Reading the edge of a beta-barrel protein

An arginine, with its long, positively charged side chain, stands at one end of this binding site. Beside it runs a beta strand whose backbone is available for pairing, and toward the far end lies a short helix bearing isoleucines. The target is an outer membrane protein beta-barrel domain-containing protein from Cytophagales, possibly just one domain of it. Every structure and binding outcome here comes from computation, with nothing measured in the lab.

Target sequence: MGSRNLFTDSQHPEYQKFNLLITHSVSLGHFGRLGYRVEGSYVPDAVPYIILKTPLGNETPFFNANAFNLMNYFEFVTDRSVSLRLDQHFEGIILNAIPGIRRFNWRLVATANALAGGLSATNRNLLPPFDQDHNPLVRLNALQAGTPYIEAGYGIENIFKFLRVDFIHRLTYRDLPNAKNFGIKIGAQFRL

Starting minibinder, 63 residues: SDDNKDELTITITIYRYRLNKDGEYEPEPILIIIINIVYDHDTGKVDAYIIIKPDGKTYIFNL

Here is the predicted structure of the unmutated complex.
């Protein structure tokens, strides 16, 4: 084993990955606080399937702010994608207007998550072969052009000052096998 | 805007990878470029920097 150059550089290909992250928190005055996150990902090179991006799903009963909460694990694969997360916190504007409920200091939230993207023909051709009789508009491993994955929810936070419960609906790709079209997610927020 | 810290952050990250001779997937990158821009609503200031990490070395350039 005298040389570390037993392979040419063509046997050790290089690839690139581009990420964009935009986060923004802004007060909307009487409408509370809006948080949003835009995330982009791009792999221009031909790469094996295991290296491609699979957006993180969540099959647990717990809220995960870094995941698509009604997406199954490995439901989609992309080499280019853009996602948007919106979190609207109404603070006490809506629920504190209801007599009897005001004493709990519960706070309404609304969320939306969207994912648009695709898989290049080059990287699709590196996947295992598939039967052409499968529905070409519903692909288990690829987002369809012009149809983003969308989920949206509403919830209550500040329950006992640390709990959050979200009710989430899948709005697109509802007909996929094993799709979860509605779910309840519980989260915790510790305030020190 | 209000007096709380309302921020806009934009981060662009570019990775370059080379697979090891053993074919490891997602190895440590040989180059990382990070462009980070922060706008602080309270002060109106824009802070920006570039981090370049070739082969484990780190170079920081304030913009």

The binder's first strand lies antiparallel to the target strand. Binder residues E7, T9, T11, T13, Y15 and Y17 make backbone hydrogen bonds with target S25, T23, L21, N19, K17 and Y15, respectively. Between them, binder L8, I10 and I14 rest against target H24, I22 and F18. Salt bridges join binder D6 to that arginine, target R33, and binder R18 to target E14. Each round makes substitutions in the baseline, the best binder so far.

1. Do I10→N and Y25→E improve binding to the target? No, they are predicted to make it far worse. In the baseline, I10 rests on target I22, while Y25, on the binder's second strand, leans on target I51. The variant cannot be placed on the target with confidence. Both substitutions bring a polar group to an isoleucine, which has no side-chain hydrogen bonds to offer, so either could be responsible. Both are dropped.

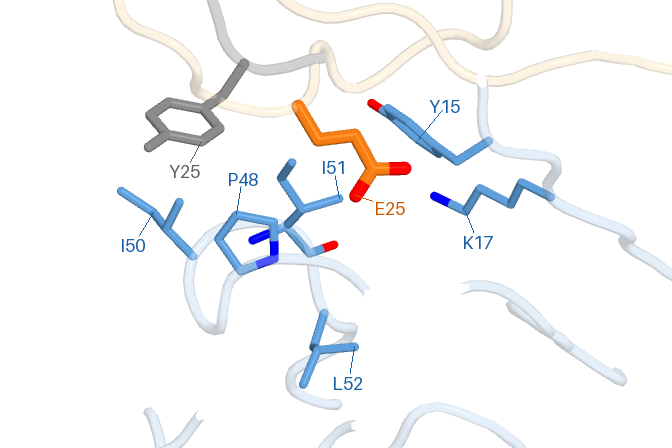
Y25→E, laid onto the earlier pose, near target P48, I50 and I51, with the old side chain gray, the new one orange and target residues blue. Dashes in these pictures mark polar contacts in a single prediction; a bond that most other predictions lack is treated as absent in the text.

2. Would E7→L and I12→S be worth keeping? No, predicted binding declines. Position 7 keeps its backbone bond to target S25, and position 12 only grazes target N19 and L20 with either side chain. Elsewhere, binder D6 loses its packing on target V26, and binder Y25 its packing on target I51. Serine favors strands less than isoleucine does and may loosen the sheet, though the pair leaves the cause open. The baseline stays.

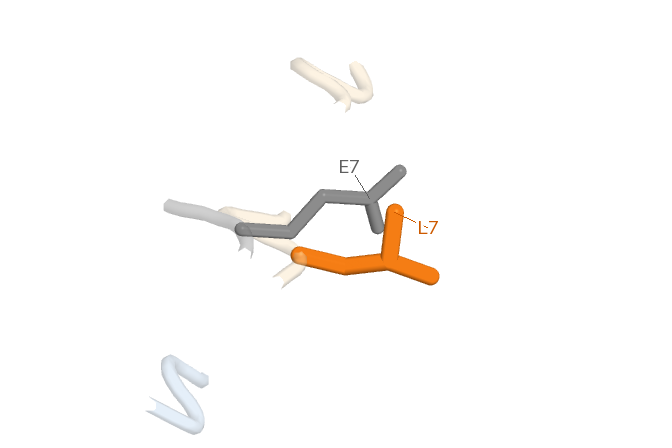
E7→L, with no target residue near enough to be drawn.

3. Could T13→I and V38→T give the binder a tighter hold? No, the modelled hold stays similar. Position 13 pairs with target N19 through its backbone, which isoleucine can do as well as threonine, and both are branched residues suited to strands. Position 38, on the second strand, has no lasting target contact before or after. Neither is adopted.

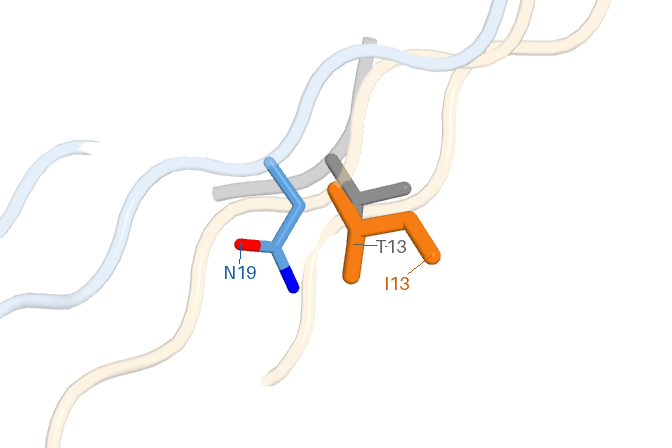
T13→I beside target N19.

4. At a best estimate, do L8→K and T13→I strengthen, weaken or preserve binding? They weaken it greatly, by this prediction. Binder L8 had lain against target H24 and T13 had paired with target N19, but the variant has no reliable bound arrangement. Since T13→I was tolerated in round 3, suspicion falls on the lysine, whose charged, flexible chain is probably a poor stand-in for leucine against the histidine ring. The pair is discarded.

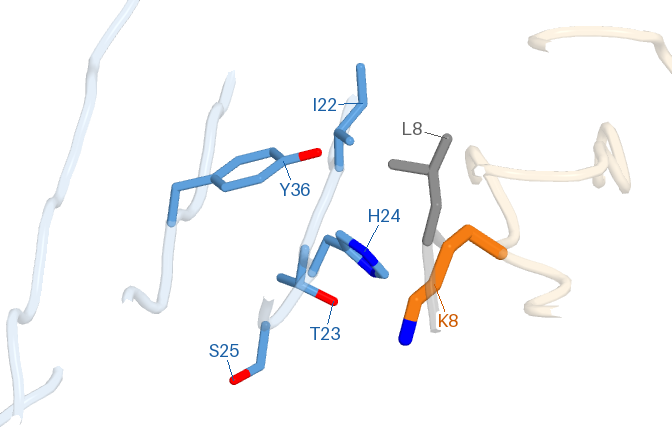
L8→K with target I22, T23, H24, S25 and Y36.

5. Do D2→N and T11→Q favor binding or disfavor it? Neither, the prediction suggests. Position 2 sits in the opening loop and has no steady hold on the target, with or without its charge. Glutamine at position 11 keeps the backbone bond to target L21, a bond that needs no particular side chain. The baseline is unchanged.

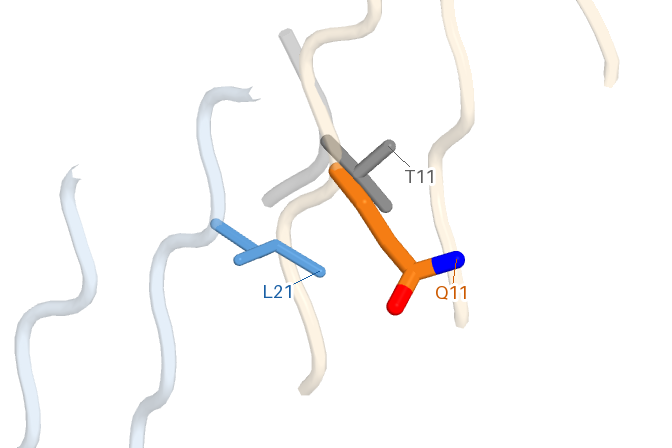
T11→Q beside target L21.

6. Does binding improve with D6→F and I10→R? No, it is computed to be far worse. Binder D6 had packed against target V26, hydrogen-bonded to the backbone of target S27 and formed the salt bridge with target R33. Phenylalanine cannot supply those polar interactions, and arginine brings charge to where binder I10 met target I22. No trustworthy complex emerges, and either change could explain that, so both are left behind.

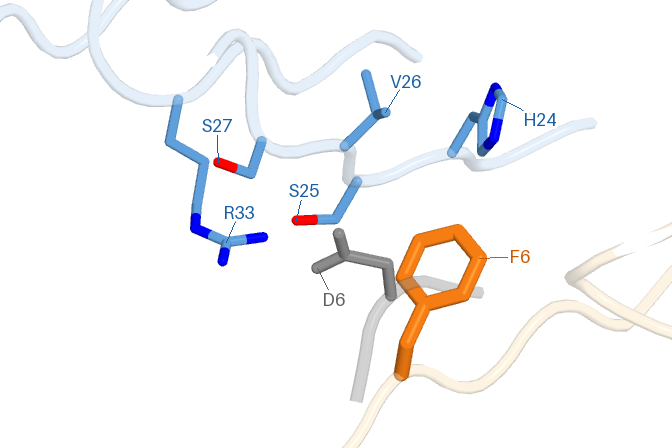
D6→F, laid onto the earlier pose, near target V26, S27 and R33.

7. If L8→Y and K21→Q were adopted, would binding benefit? No, predicted binding falls sharply. The tyrosine still touches target H24 but also reaches target I22, and binder I10 loses its own contact with that isoleucine. The larger ring may be crowding its neighbor out. In the loop, Q21 lacks the backbone hydrogen bond that K21 made to target H12, so the tyrosine's share is uncertain. Neither goes forward.

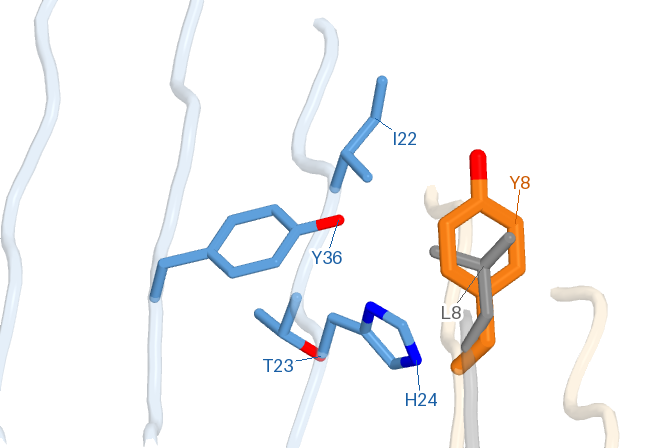
L8→Y with target I22, T23, H24 and Y36.

8. Could E7→I and R16→Y tighten the hold? No, it is expected to stay about the same. I7 keeps the backbone bond to target S25, and Y16 settles on target Q16, which the arginine only brushed. Binder K5 gains a backbone hydrogen bond to target R33, while binder R18 slips off target H12. The baseline stays, but tolerance of a hydrophobic residue at position 7 suggests that I12→S was the costlier half of round 2.

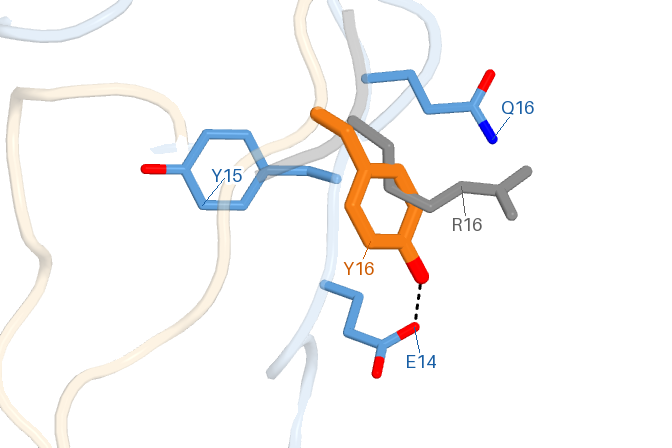
R16→Y with target E14, Y15 and Q16.

9. Are D2→Q and Y25→F likely to strengthen, weaken or preserve binding? They preserve it, by this computed estimate. Position 2 again makes no lasting contact. F25 keeps the contact with target I51 and adds target I50, while binder R18 loses its packing on target E14. The ring, more than the hydroxyl, seems to be what suits this nonpolar patch. Neither substitution is kept.

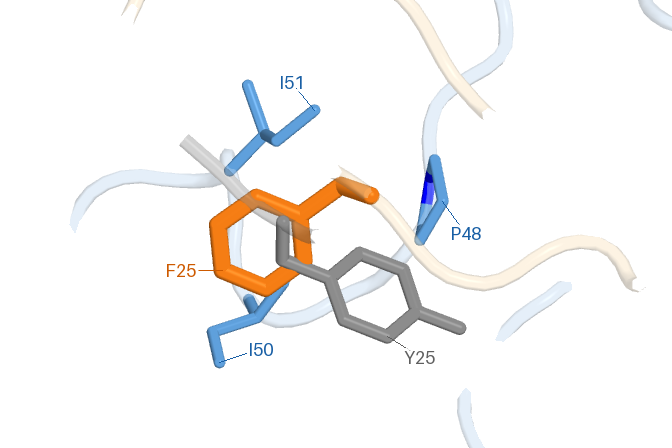
Y25→F with target P48, I50 and I51.

10. Does the pair I10→T and Y15→M favor or disfavor binding? It strongly disfavors it in the prediction. Binder I10 had covered target I22, and binder Y15 had both paired with and leaned on target K17; now the binder's position is unresolved. Threonine keeps isoleucine's branching but is smaller and more polar, making this another setback with a polar residue at position 10. Losing the ring at position 15 may also matter. Both are rejected.

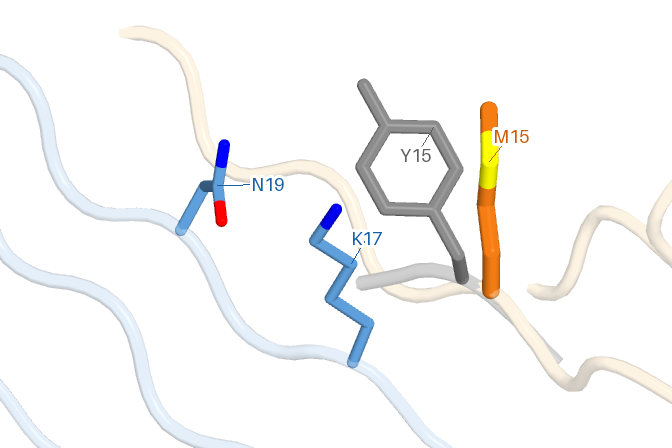
Y15→M, laid onto the earlier pose, near target K17 and N19.

11. Do Y17→H and K21→R improve binding? Yes, predicted binding improves. H17 keeps the backbone bond and packing with target Y15 and also touches target K17, which binder Y15 stops leaning on. R21 gives up the backbone bond to target H12. Binder R18 also leaves target H12, and binder H41 loses its hydrogen bond to target H24, while the backbones of binder D3 and K5 gain bonds to target R33. This mixed exchange does not show which substitution helps. Both enter the baseline.

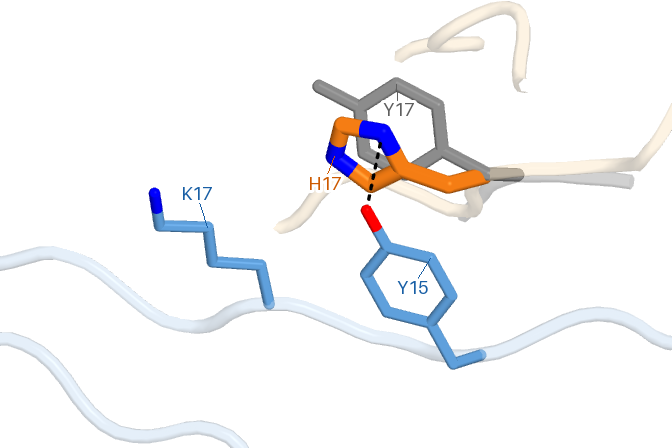
Y17→H with target Y15 and K17.

12. Would N4→F and K5→R be worth adopting? Not especially; modelled binding barely changes. Position 4, in the loop, only skims target R33 with either side chain. Position 5 reaches that arginine through its backbone, so swapping one positive side chain for another leaves the bond intact. The round 11 baseline stands.

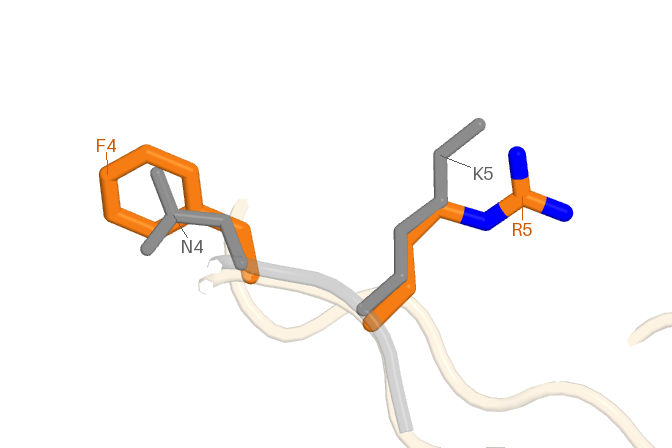
N4→F and K5→R, with no target residue close enough to appear.

13. Could E7→Y and L8→N give a firmer grip? No, the predicted grip is much looser. The binder sits differently on the target: Y7 no longer pairs with target S25, and N8 hydrogen-bonds to that serine's backbone in place of leucine's packing on target H24. Position 7 has accepted another hydrophobic residue before, so the loss of leucine is the likelier cause, though tyrosine there is untested alone. Both are dropped.

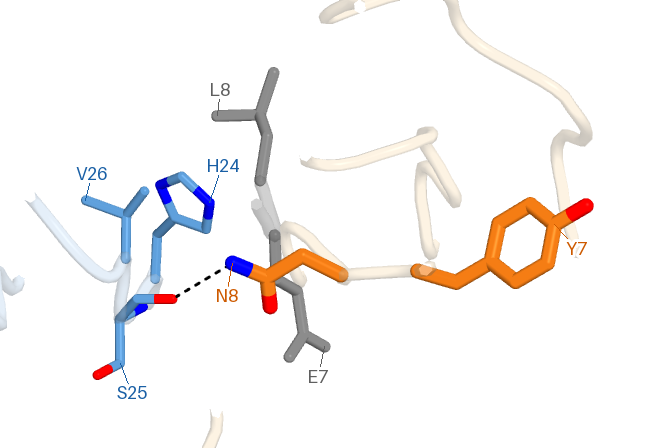
E7→Y and L8→N near target H24, S25 and V26, with the old binder laid onto the new pose.

14. Would you expect L8→Y and L19→I to strengthen, weaken or preserve binding? They weaken it severely, according to the prediction. In the baseline, L8 lies on target H24 and L19 makes a backbone bond with target P13. The variant finds no dependable placement. Tyrosine at position 8 has now fared badly with different partners, which points to its bulk, although L19→I is not cleared. The baseline stays.

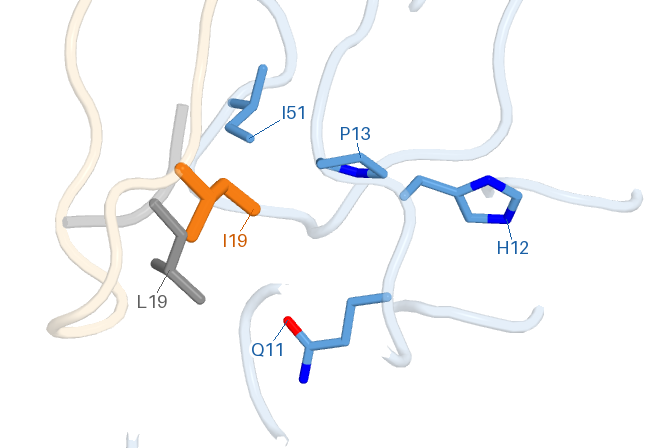
L19→I with target Q11, H12, P13 and I51.

15. Is binding favored or disfavored by D3→N and L8→V? Disfavored, the computation says. V8 still meets target H24, while N3 loses the backbone bond to target R33 and hardly reaches it. The decline is milder than with the other replacements at position 8, perhaps because valine stays aliphatic and falls short only in reach. The lost negative charge near the target arginine could contribute too. Neither is retained.

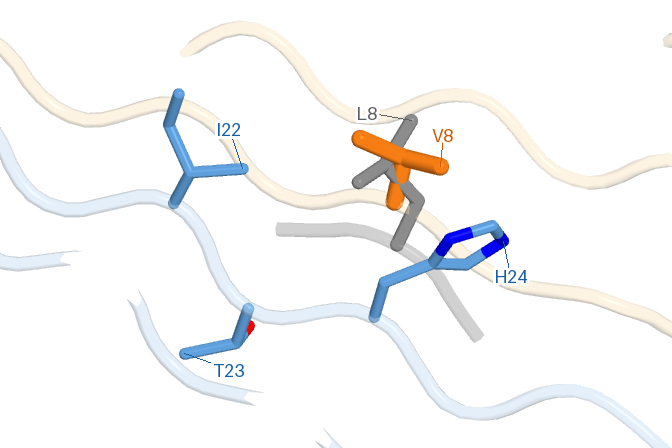
L8→V with target I22, T23 and H24.

16. Do T11→W and I12→N improve binding? No, they make it far worse in the model. W11 keeps the backbone bond to target L21 and adds packing against it, and N12 grazes target N19 and L20 just as isoleucine did. These contacts do not explain the loss. As in round 2, a polar residue at position 12 may unsettle the binder's strand, though the bulky tryptophan could share the blame. Both are set aside.

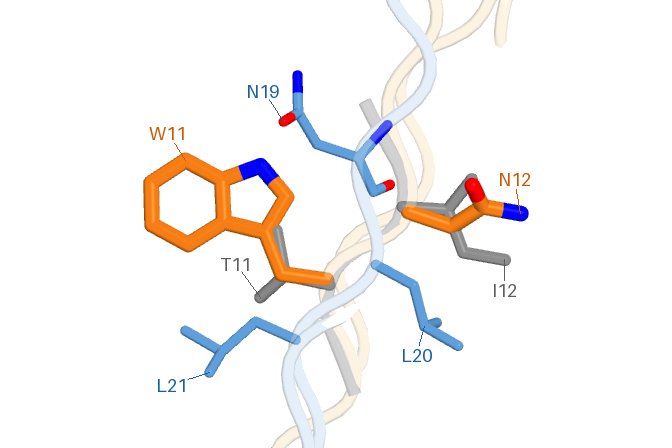
T11→W and I12→N with target N19, L20 and L21.

17. If H17→Y and P54→I were adopted, would they be worth keeping? Yes, predicted binding improves with them. The restored tyrosine keeps the backbone bond to target Y15 and the contact with target K17, and its packing shifts from target Y15 to target I51. Binder Y25 gains target I50. Position 54, on the third strand, has no steady target contact either way, but replacing proline restores a backbone NH and may firm up the binder's sheet. The two effects cannot be separated, and both join the baseline.

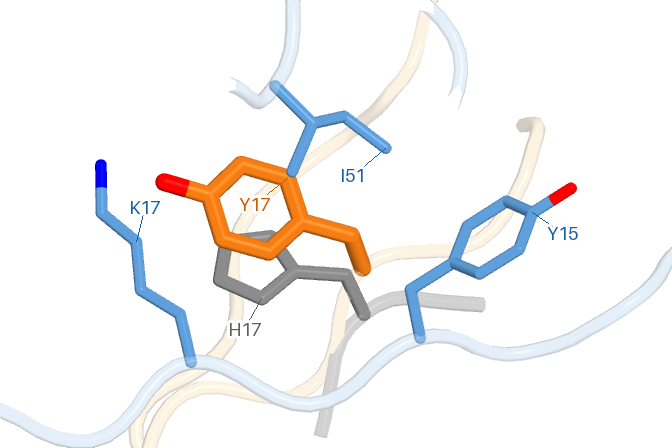
H17→Y with target Y15, K17 and I51.

The best design overall is the one from round 17: SDDNKDELTITITIYRYRLNRDGEYEPEPILIIIINIVYDHDTGKVDAYIIIKIDGKTYIFNL

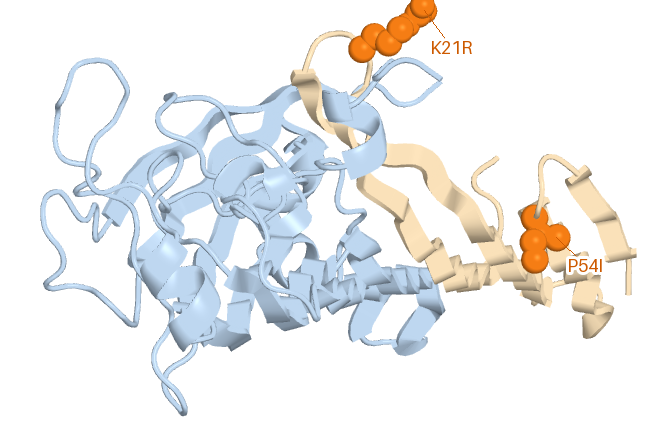
The whole final complex, with the target pale blue, the binder pale orange and side chains that differ from the start as orange spheres.

This design has a confidently modelled interface and is predicted to bind far better than the start. With position 17 back at tyrosine, it differs only by K21→R and P54→I. Neither residue steadily touches the target, so their effect is presumably indirect, through the binder's shape or stability.

The predictions favor a binder that pairs its strand with target residues Y15 to S25. Backbone-bonded binder positions allow some freedom, with isoleucine tolerated at 7 and 13 and glutamine at 11. Between them, the favored side chains are nonpolar: leucine at 8 against target H24, isoleucine at 10 against target I22, and isoleucine at 12 despite its slight contact. Binder I14 covers target F18 but is never varied. At the ends, the best design keeps acidic D6 opposite target R33 and basic R18 opposite target E14, with aromatic rings at binder positions 17 and 25 meeting the helix around target I51.

Since every substitution came with a partner, the cautions are inferences. The predictions argue against polar or charged residues at binder positions 8, 10 and 12, against a larger or smaller side chain at 8, and, less certainly, against removing the charge at 6 or the rings at 15 and 25.